Side-chain substitutions in a minibinder against a PemK/MazF family toxin

The binder covered a patch of phenylalanine and proline side chains, a neighboring strand and a rim of charged residues on its target, a PemK/MazF family toxin from a type II toxin-antitoxin system.

Target sequence: MMKDGTTANQREIVLVPFPFSDLSTQKKRPALIISNNEFNKHSEDVICCMITSNPQVQESCVKITQKDLESGKLFYDSKIKPSRLFILNKRIIDKHLGFLSKEKSLLVQEEIKKLIFVD

Starting minibinder, 67 residues: MRFLSLKEQEKAVRYLKRYKRNGGVSGFTEEEKRLLRRLAQQILFLEYDEMTPEERALFERILREAQ

Here is the predicted structure of the unmutated complex.
């Protein structure tokens, strides 16, 4: 395989380019791939949660630090935002940073379950 | 929500620049407004915590005007 940008795995933290800024400098933001690998294998898309390093996030989040990565590098202590779900085409992924531990990934799953429980 | 493709982002950026220059959506086609609205929706939903109050107000105004 010539380029790894088309392979994406559950629990992977990836960088995604955002065009916001003054458009002279492309921003890149981390996101967590939460879709399972059976889905990922058969889709051009993955399902992600946004990650922020903003310490003043007021919504429910799962805190992560470097110790929570099974592999790779996290540049800042960060928060995963389970309610900020989006569908991402794999080809948009800029860089693959590493993998979140199963323990923390399960916490993210639990937060998502809370959002989608049927009353 | 579905994240904008790279090509859609490039177009939306040009439309955002035009919006800022013109001070509004006058002269935008419905297709152009739809893409500008999608950009604003994506940014507000995914990057709210990363924005200044001024940036938030800009994109909120776009959502109102690009309907």
């Amino acid at each position: 395989m010539m380029k790894d940008g088309t392979t994406a795995n559950q629990r992977e933290i990836v960088l995604v380019p955002f065009p916001f800024s003054d458009l002279s400098t492309q921003k890149k933001r981390p996101a967590l791939i939460i879709s399972n690998n059976e889905f990922n294998k058969h889709s051009e898309d993955v399902i992600c949660c946004m990650i922020t390093s903003n310490p003043q996030v007021q919504e429910s989040c799962v805190k992560i630090t470097q110790k929570d990565l099974e592999s790779g590098k996290l540049f800042y202590d960060s928060k995963i935002k389970p309610s900020r779900l989006f569908i991402l085409n794999k080809r948009i992924i800029d860089k693959h940073l590493g993998f979140l531990s199963k323990e923390k990934s399960l916490l993210v799953q639990e937060e998502i379950k809370k959002l989608i429980f049927v009353d | 929500m579905r994240f904008l493709s790279l090509k859609e982002q490039e177009k939306a950026v040009r439309y955002l620049k035009r919006y800022k220059r013109n001070g509004g959506v006058s002269g935008f086609t419905e297709e152009e407004k739809r893409l500008l609205r999608r950009l604003a929706q994506q940014i507000l939903f995914l990057e709210y915590d990363e924005m200044t109050p001024e940036e938030r107000a800009l994109f909120e105004r776009i959502l109102r005007e690009a309907q």

All structures were computed, and every statement about binding rests on a prediction rather than a measurement.

At the start, the binder's N-terminal loop made backbone hydrogen bonds with target Ile87 and set its own Phe3 among hydrophobic side chains. Helix 1 lay against target Pro19, helix 2 ran from target Phe18 toward Arg29 and Lys81, and helix 3 met target Phe20. Each variant was built on, and compared with, the best sequence so far, called the working design.

1. R2Q+S5E+V13A greatly reduced predicted binding. Binder Arg2 had formed a salt bridge with target Asp45, Ser5 had grazed target Ile92, and Val13 had rested on target Pro19. The variant could not be placed reliably, so blaming the lost charge or the smaller hydrophobic side chain remained an inference.

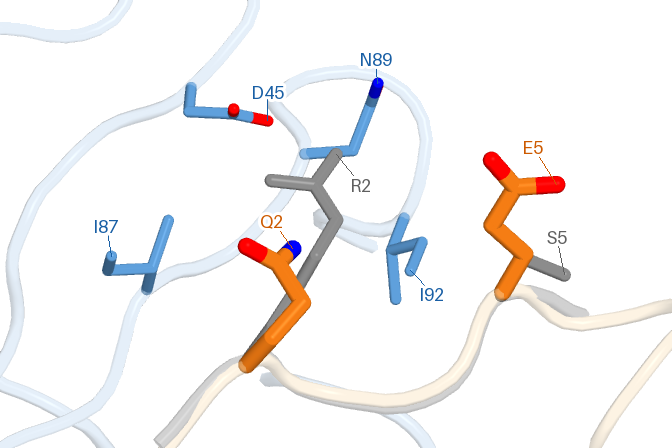
R2Q and S5E, with old side chains in gray, new ones in orange, and target Asp45, Ile87 and Ile92 in blue. Each close-up shows one of several predicted models, with close polar atoms joined by dashes; some don't hold up in repeat predictions, and the text doesn't count them.

2. F3Y+L39F+E47S improved predicted binding and became the working design. Binder Tyr3 kept the hydrophobic contacts of phenylalanine and added a hydrogen bond to the backbone of target Pro17. In helix 2, Phe39 engaged target Pro19 more fully than leucine had, while Ser47 stayed against target Phe18 but gave up a salt bridge to target Arg29. New backbone hydrogen bonds also reached target Arg84 and Lys81, so the gain had several possible sources.

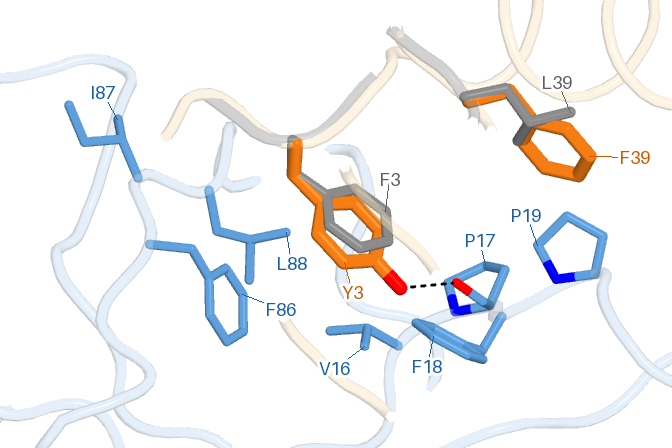
F3Y and L39F with target Val16, Pro17, Phe18, Pro19 and Phe86.

3. L4E+F39W+F45E was computed to be strongly unfavorable, and no dependable complex emerged. Binder Leu4 had only brushed the target, but Phe39 and Phe45 had lain against target Pro19 and Arg84, respectively. Enlarging one ring and replacing the other with a carboxylate may have unseated helix 2.

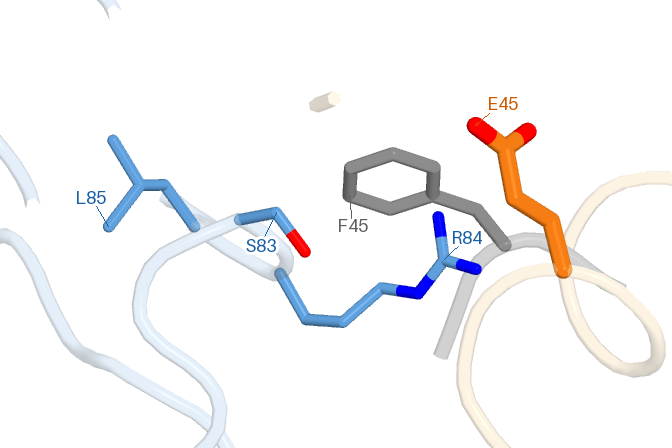
F45E beside target Ser83, Arg84 and Leu85.

4. Q9V+V13E+I43V gave much lower predicted affinity. Binder positions 9 and 13 still touched target Pro19, and Val43 still met target Phe18 and Phe20. However, position 13 lost target Leu23, and helix 2 lost its backbone hydrogen bonds to target Arg84 and Lys81. Placing glutamate against a nonpolar proline plausibly added a desolvation cost.

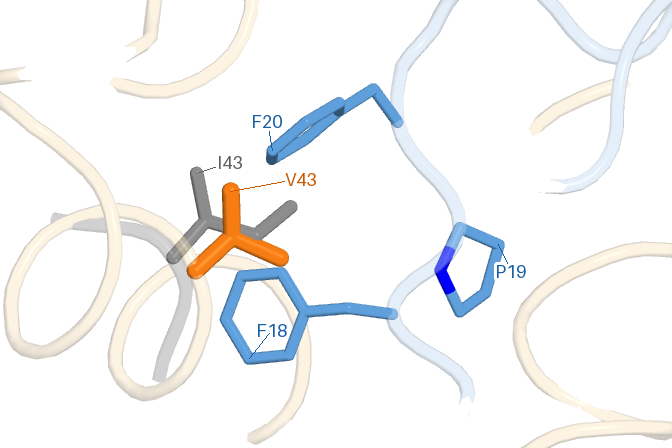
I43V near target Phe18, Pro19 and Phe20.

5. Q9Y+F45I+E50T was predicted to be highly deleterious. It altered the binder residues facing target Pro19 and Arg84 and removed Glu50, which had bonded to target Arg29 and Thr52. The modelled arrangement was too uncertain to show which change mattered.

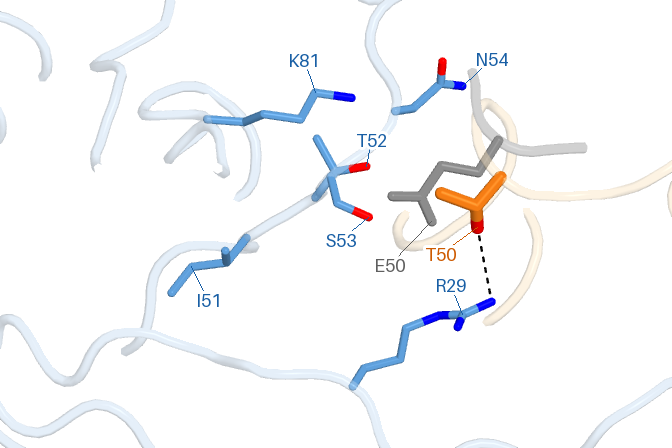
E50T with target Arg29, Thr52, Asn54 and Lys81.

6. M1S+L16F lowered predicted affinity. Binder Ser1 preserved the backbone pairing with target Ile87. In helix 1, Phe16 lost leucine's contact with target Leu23 and only skimmed target Ser21, while binder Asp49 lost a hydrogen bond to target Asn54. New contacts from binder Glu50 apparently did not compensate.

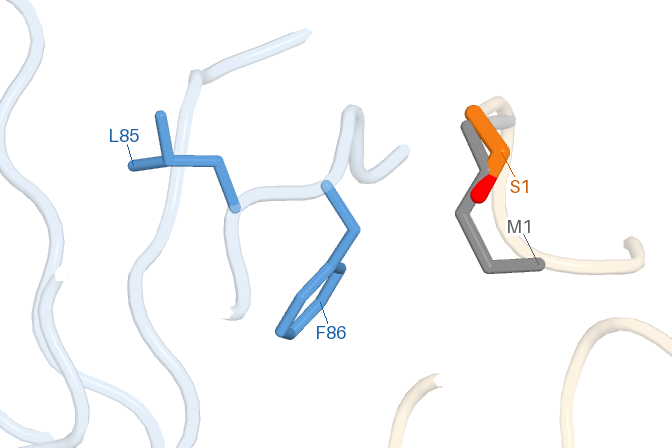
M1S next to target Leu85 and Phe86.

7. With K17Y+E50T, predicted binding was reduced. Binder Tyr17 met target Leu23 as lysine had. Thr50, shorter than glutamate and uncharged, replaced the salt bridge to target Arg29 with a hydrogen bond and no longer reached target Thr52, making it the likelier cause. Binder Ile43 also lost contact with target Phe20.

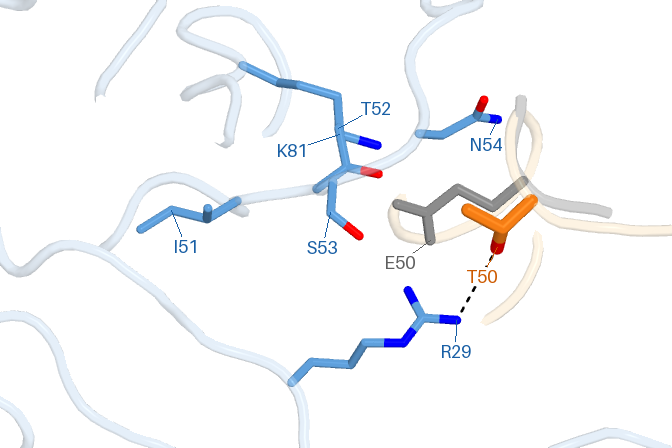
E50T among target Arg29, Thr52, Ser53 and Lys81.

8. R2I+L46Q+M51F scored far below the working design, and its position on the target was uncertain. Binder Leu46 had nestled among target Phe18, Met50, Arg84 and Phe86, a largely nonpolar site that probably suited glutamine poorly. The variant also removed the charge of binder Arg2 and changed Met51, which had touched target Phe20.

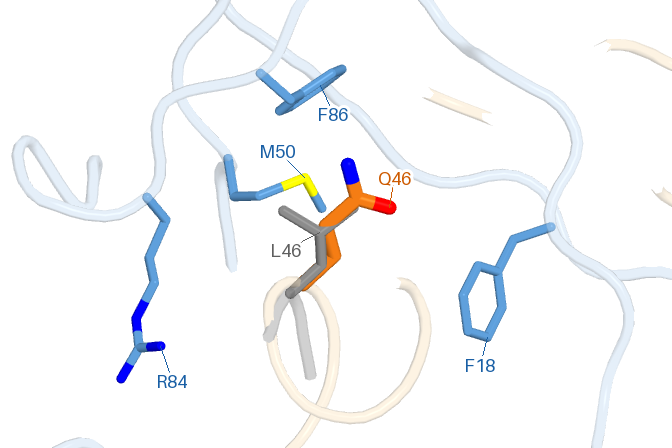
L46Q with target Phe18, Met50, Arg84 and Phe86.

9. L4I+L6I+Q9K sharply reduced predicted binding. Binder position 4 remained peripheral, but Ile6, branched closer to the backbone than leucine, lost target Pro17 and scarcely reached target Ile92. Lys9 brought a charge against target Pro19. Helix 2 also lost polar bonds to target Arg29, Lys81 and Arg84, suggesting that the disturbance spread beyond helix 1.

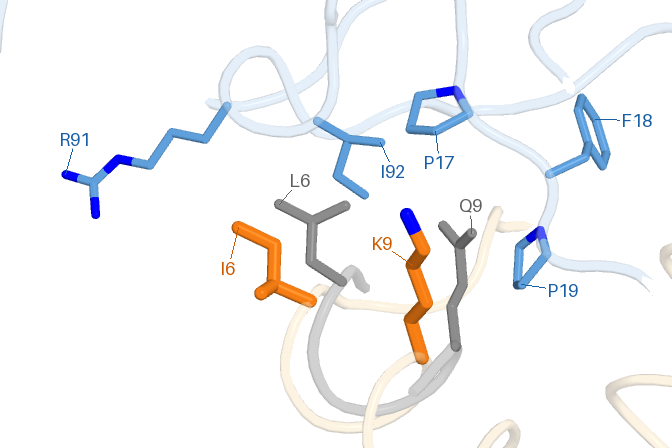
Q9K and L6I near target Pro17, Pro19 and Ile92.

10. Q42M+E55Q was predicted to be beneficial and was carried forward. Binder Gln42 had hardly reached target Phe18, whereas Met42 settled against target Pro19, a natural partner for a flexible nonpolar chain. In helix 3, Gln55 kept the contact with target Phe20 while removing a charge beside that ring. Either change could have helped.

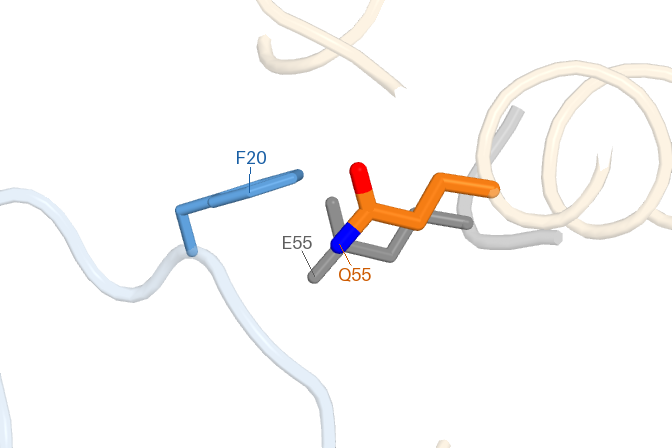
E55Q beside target Phe20.

11. R2Y+L16F+D49E was computed to be unfavorable. Binder Tyr2 hydrogen-bonded to target Asp45 in place of the salt bridge, and Phe16 touched target Leu23. The longer Glu49 reached the backbone of target Gln58 and Glu59, staying near the latter's negative charge while losing its salt bridge to target Lys81. The added contacts seemed worth less than the lost charge pairs.

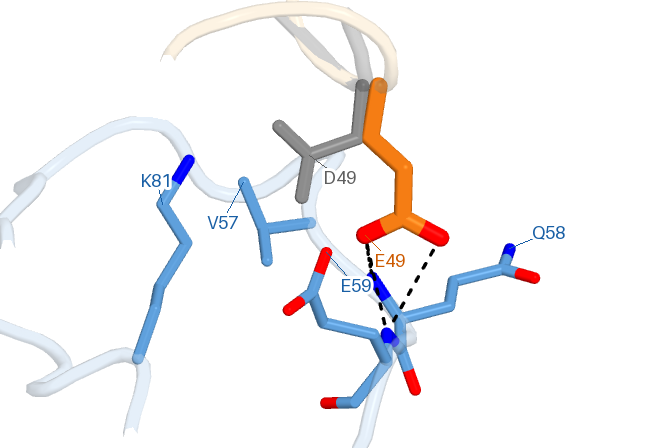
D49E with target Val57, Gln58, Glu59 and Lys81.

12. For Q9F+I43L, predicted affinity was much lower. Both new side chains kept their target partners, Pro19 for Phe9 and Phe18 and Phe20 for Leu43. Binder Tyr3 and Leu6 lost their packing against target Pro17, but the contacts did not clearly explain so large a drop.

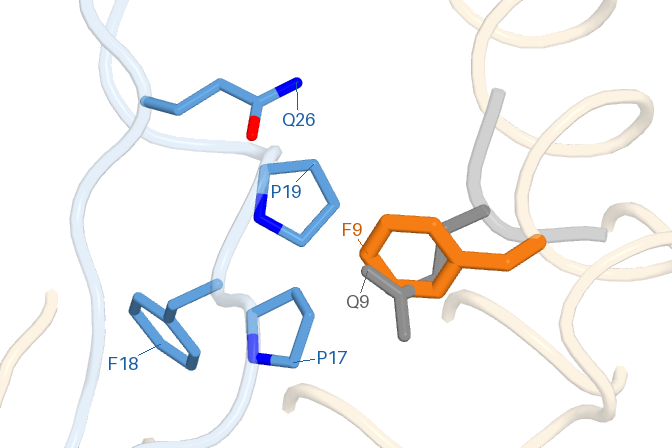
Q9F near target Pro17, Phe18, Pro19 and Gln26.

13. M1Q+Y3F was predicted to be strongly deleterious. Backbone pairing with target Ile87 survived, but binder Gln1 lost methionine's contact with target Phe86, and Phe3 lost both the hydrogen bond and the packing with target Pro17. Together with variant 2, this suggested a role for the tyrosine hydroxyl, although neither variant isolated it.

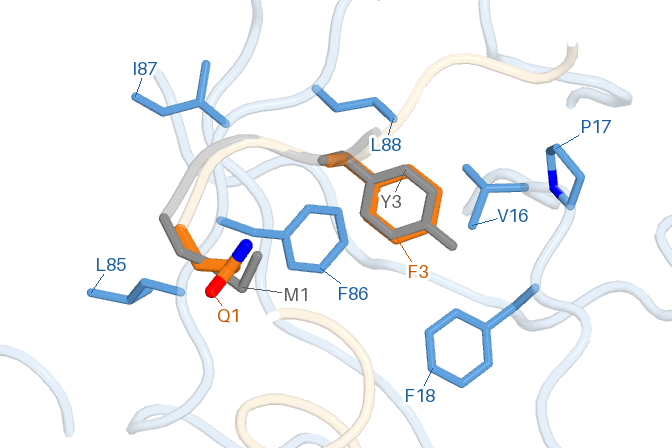
Y3F and M1Q with target Pro17, Phe18, Phe86 and Ile87.

14. M1R+R2E+L4F greatly lowered predicted affinity. Binder Arg1 no longer lay against target Phe86, and Phe4 made as little contact as leucine had. Reversing the charge at binder position 2 broke the salt bridge to target Asp45, probably an important part of the loss.

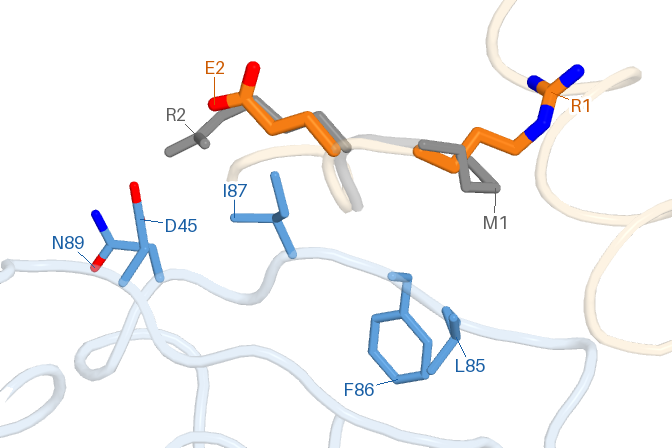
M1R and R2E beside target Asp45, Phe86 and Ile87.

15. M1E+Y3T+F39Y scored far below the working design and yielded no trustworthy binding geometry. Threonine was presumably too small to fill the hydrophobic site of binder Tyr3, though the accompanying changes facing target Phe86 and Pro19 may also have contributed.

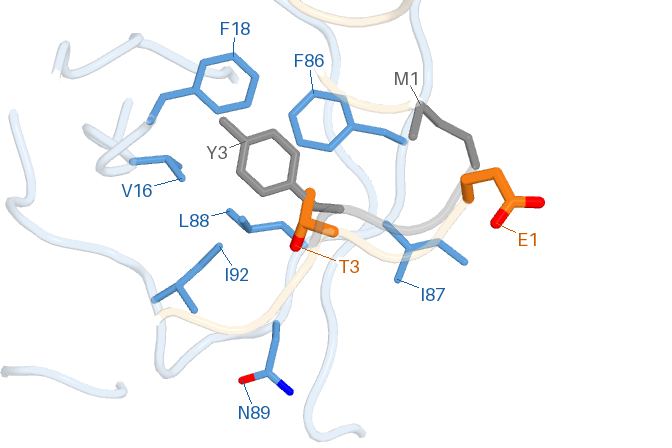
Y3T and M1E with target Val16, Phe18, Phe86, Leu88 and Ile92.

16. Y3W+K17F+M51R was computed to be very unfavorable. Binder Trp3 still hydrogen-bonded to target Pro17 but exchanged target Ile92 for Met50. Phe17 lost target Leu23, and Arg51 traded packing against target Phe20 for hydrogen bonds to that loop's backbone. These bonds apparently could not offset the disturbed nonpolar fit.

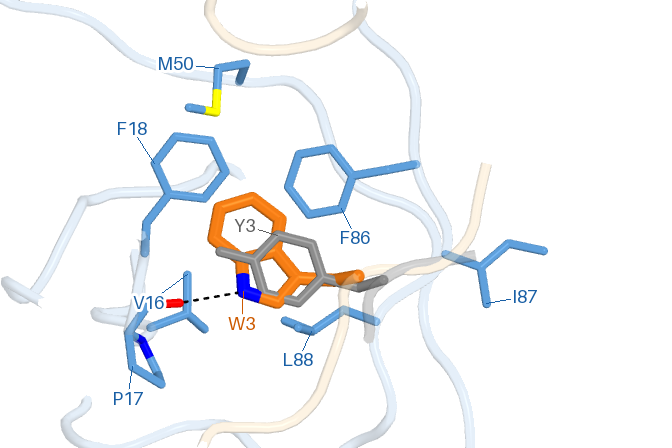
Y3W among target Val16, Pro17, Phe18, Met50 and Phe86.

17. With Q9F+S47M, predicted binding was greatly reduced. Both larger side chains touched more of the target, Phe9 adding target Pro17, Phe18 and Gln26, and Met47 adding target Arg29 and Met50. Meanwhile binder Tyr3 and Leu6 lost packing with target Pro17, and Leu46 lost its hydrogen bond to target Lys81. The extra bulk may have displaced better interactions.

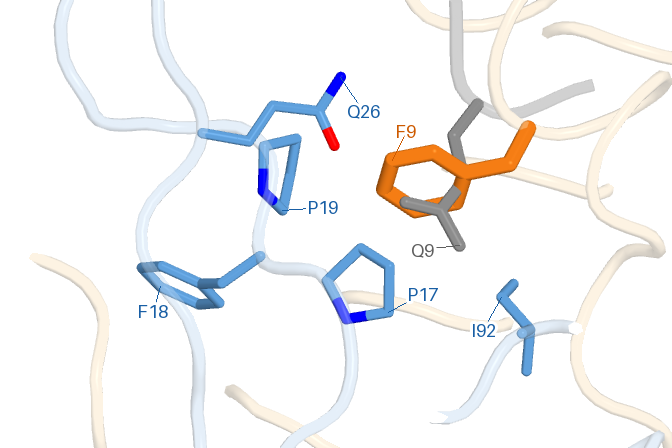
Q9F with target Pro17, Phe18, Pro19, Gln26 and Ile92.

18. K7E+L16F+S47V gave higher predicted affinity and became the working design. Binder position 7 made no lasting contact before or after, and Phe16, previously seen in unfavorable variants, only brushed target Leu23. Val47 offered target Phe18 a compact nonpolar surface in place of a hydroxyl, a plausible but unproven source of the gain. Elsewhere, binder Leu6 and Glu50 gained packing while Met1 and Tyr3 lost some.

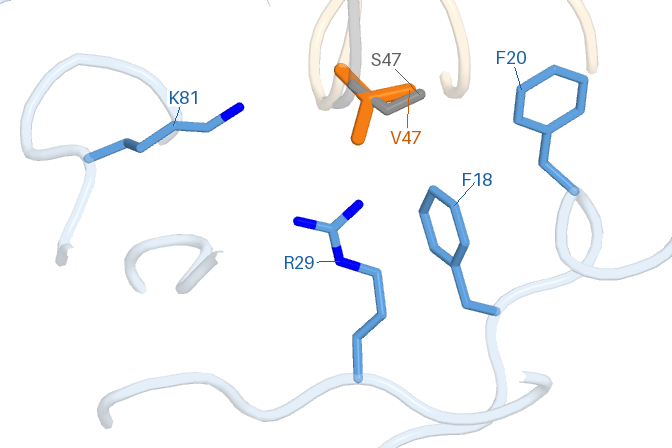
S47V near target Phe18, Phe20, Arg29 and Lys81.

19. Y3F+L4Q+F59L was predicted to be highly deleterious. Binder Phe3 again lacked the hydrogen bond to target Pro17, while Gln4 stayed peripheral. In helix 3, Leu59 met target Leu23 instead of Phe20, which also lost contact with binder Ile43. Both the missing hydroxyl and the poorer cover of that ring probably mattered.

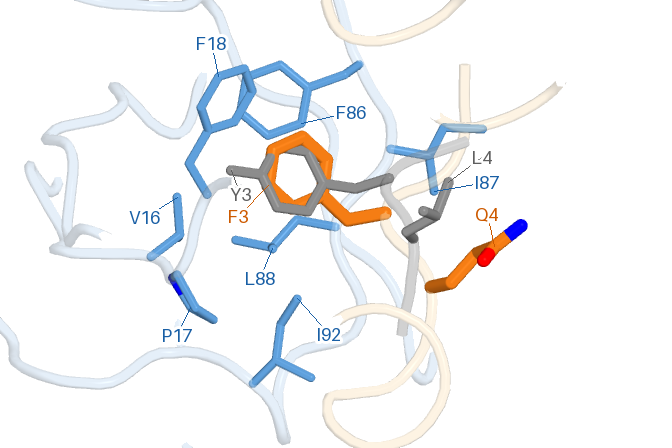
Y3F and L4Q with target Val16, Pro17, Phe86 and Ile92.

The best design overall was variant 18, which carried F3Y+K7E+L16F+L39F+Q42M+E47V+E55Q relative to the start. Its predicted binding was greatly improved, and its interface was modelled with confidence.

Final sequence: MRYLSLEEQEKAVRYFKRYKRNGGVSGFTEEEKRLLRRFAQMILFLVYDEMTPEQRALFERILREAQ

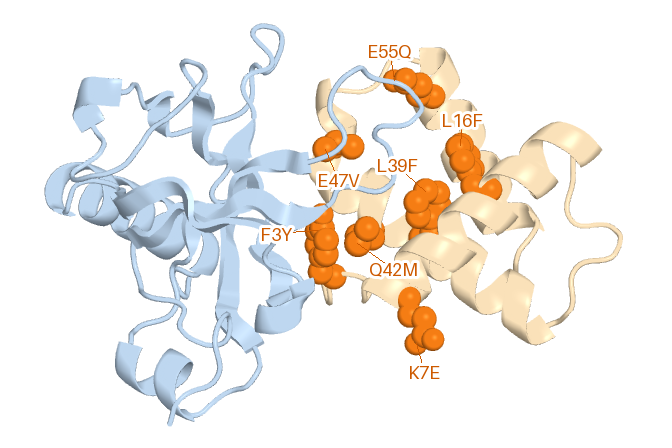
The final complex, with the target in pale blue, the binder in pale orange and side chains that differ from the start as orange spheres.

Because substitutions always came in groups, the preferences at single positions were inferred. In the binder's N-terminal loop, the predictions favored backbone pairing with target Ile87, arginine at position 2 opposite target Asp45, and tyrosine at position 3, whose ring filled a hydrophobic site while its hydroxyl reached the backbone of target Pro17.

Over target Phe18, Pro19 and Phe20, they favored a mostly nonpolar cover from binder Val13, Phe39, Met42, Ile43, Leu46, Met51 and Phe59, completed by a compact Val47 and a neutral Gln55. Binder Leu6 against target Pro17 and Ile92, and Phe45 against target Arg84, extended that surface. At the rim, they favored binder Asp49 and Glu50 as acidic partners for target Lys81 and Arg29.

The predictions argued against breaking the charge pairs of binder positions 2, 49 and 50, putting new charges against target Pro19, or replacing binder Gln9, since every variant that changed it fell far below the working design. They also gave no general reward for bulk: a larger side chain could touch more of the target while the design's predicted affinity fell.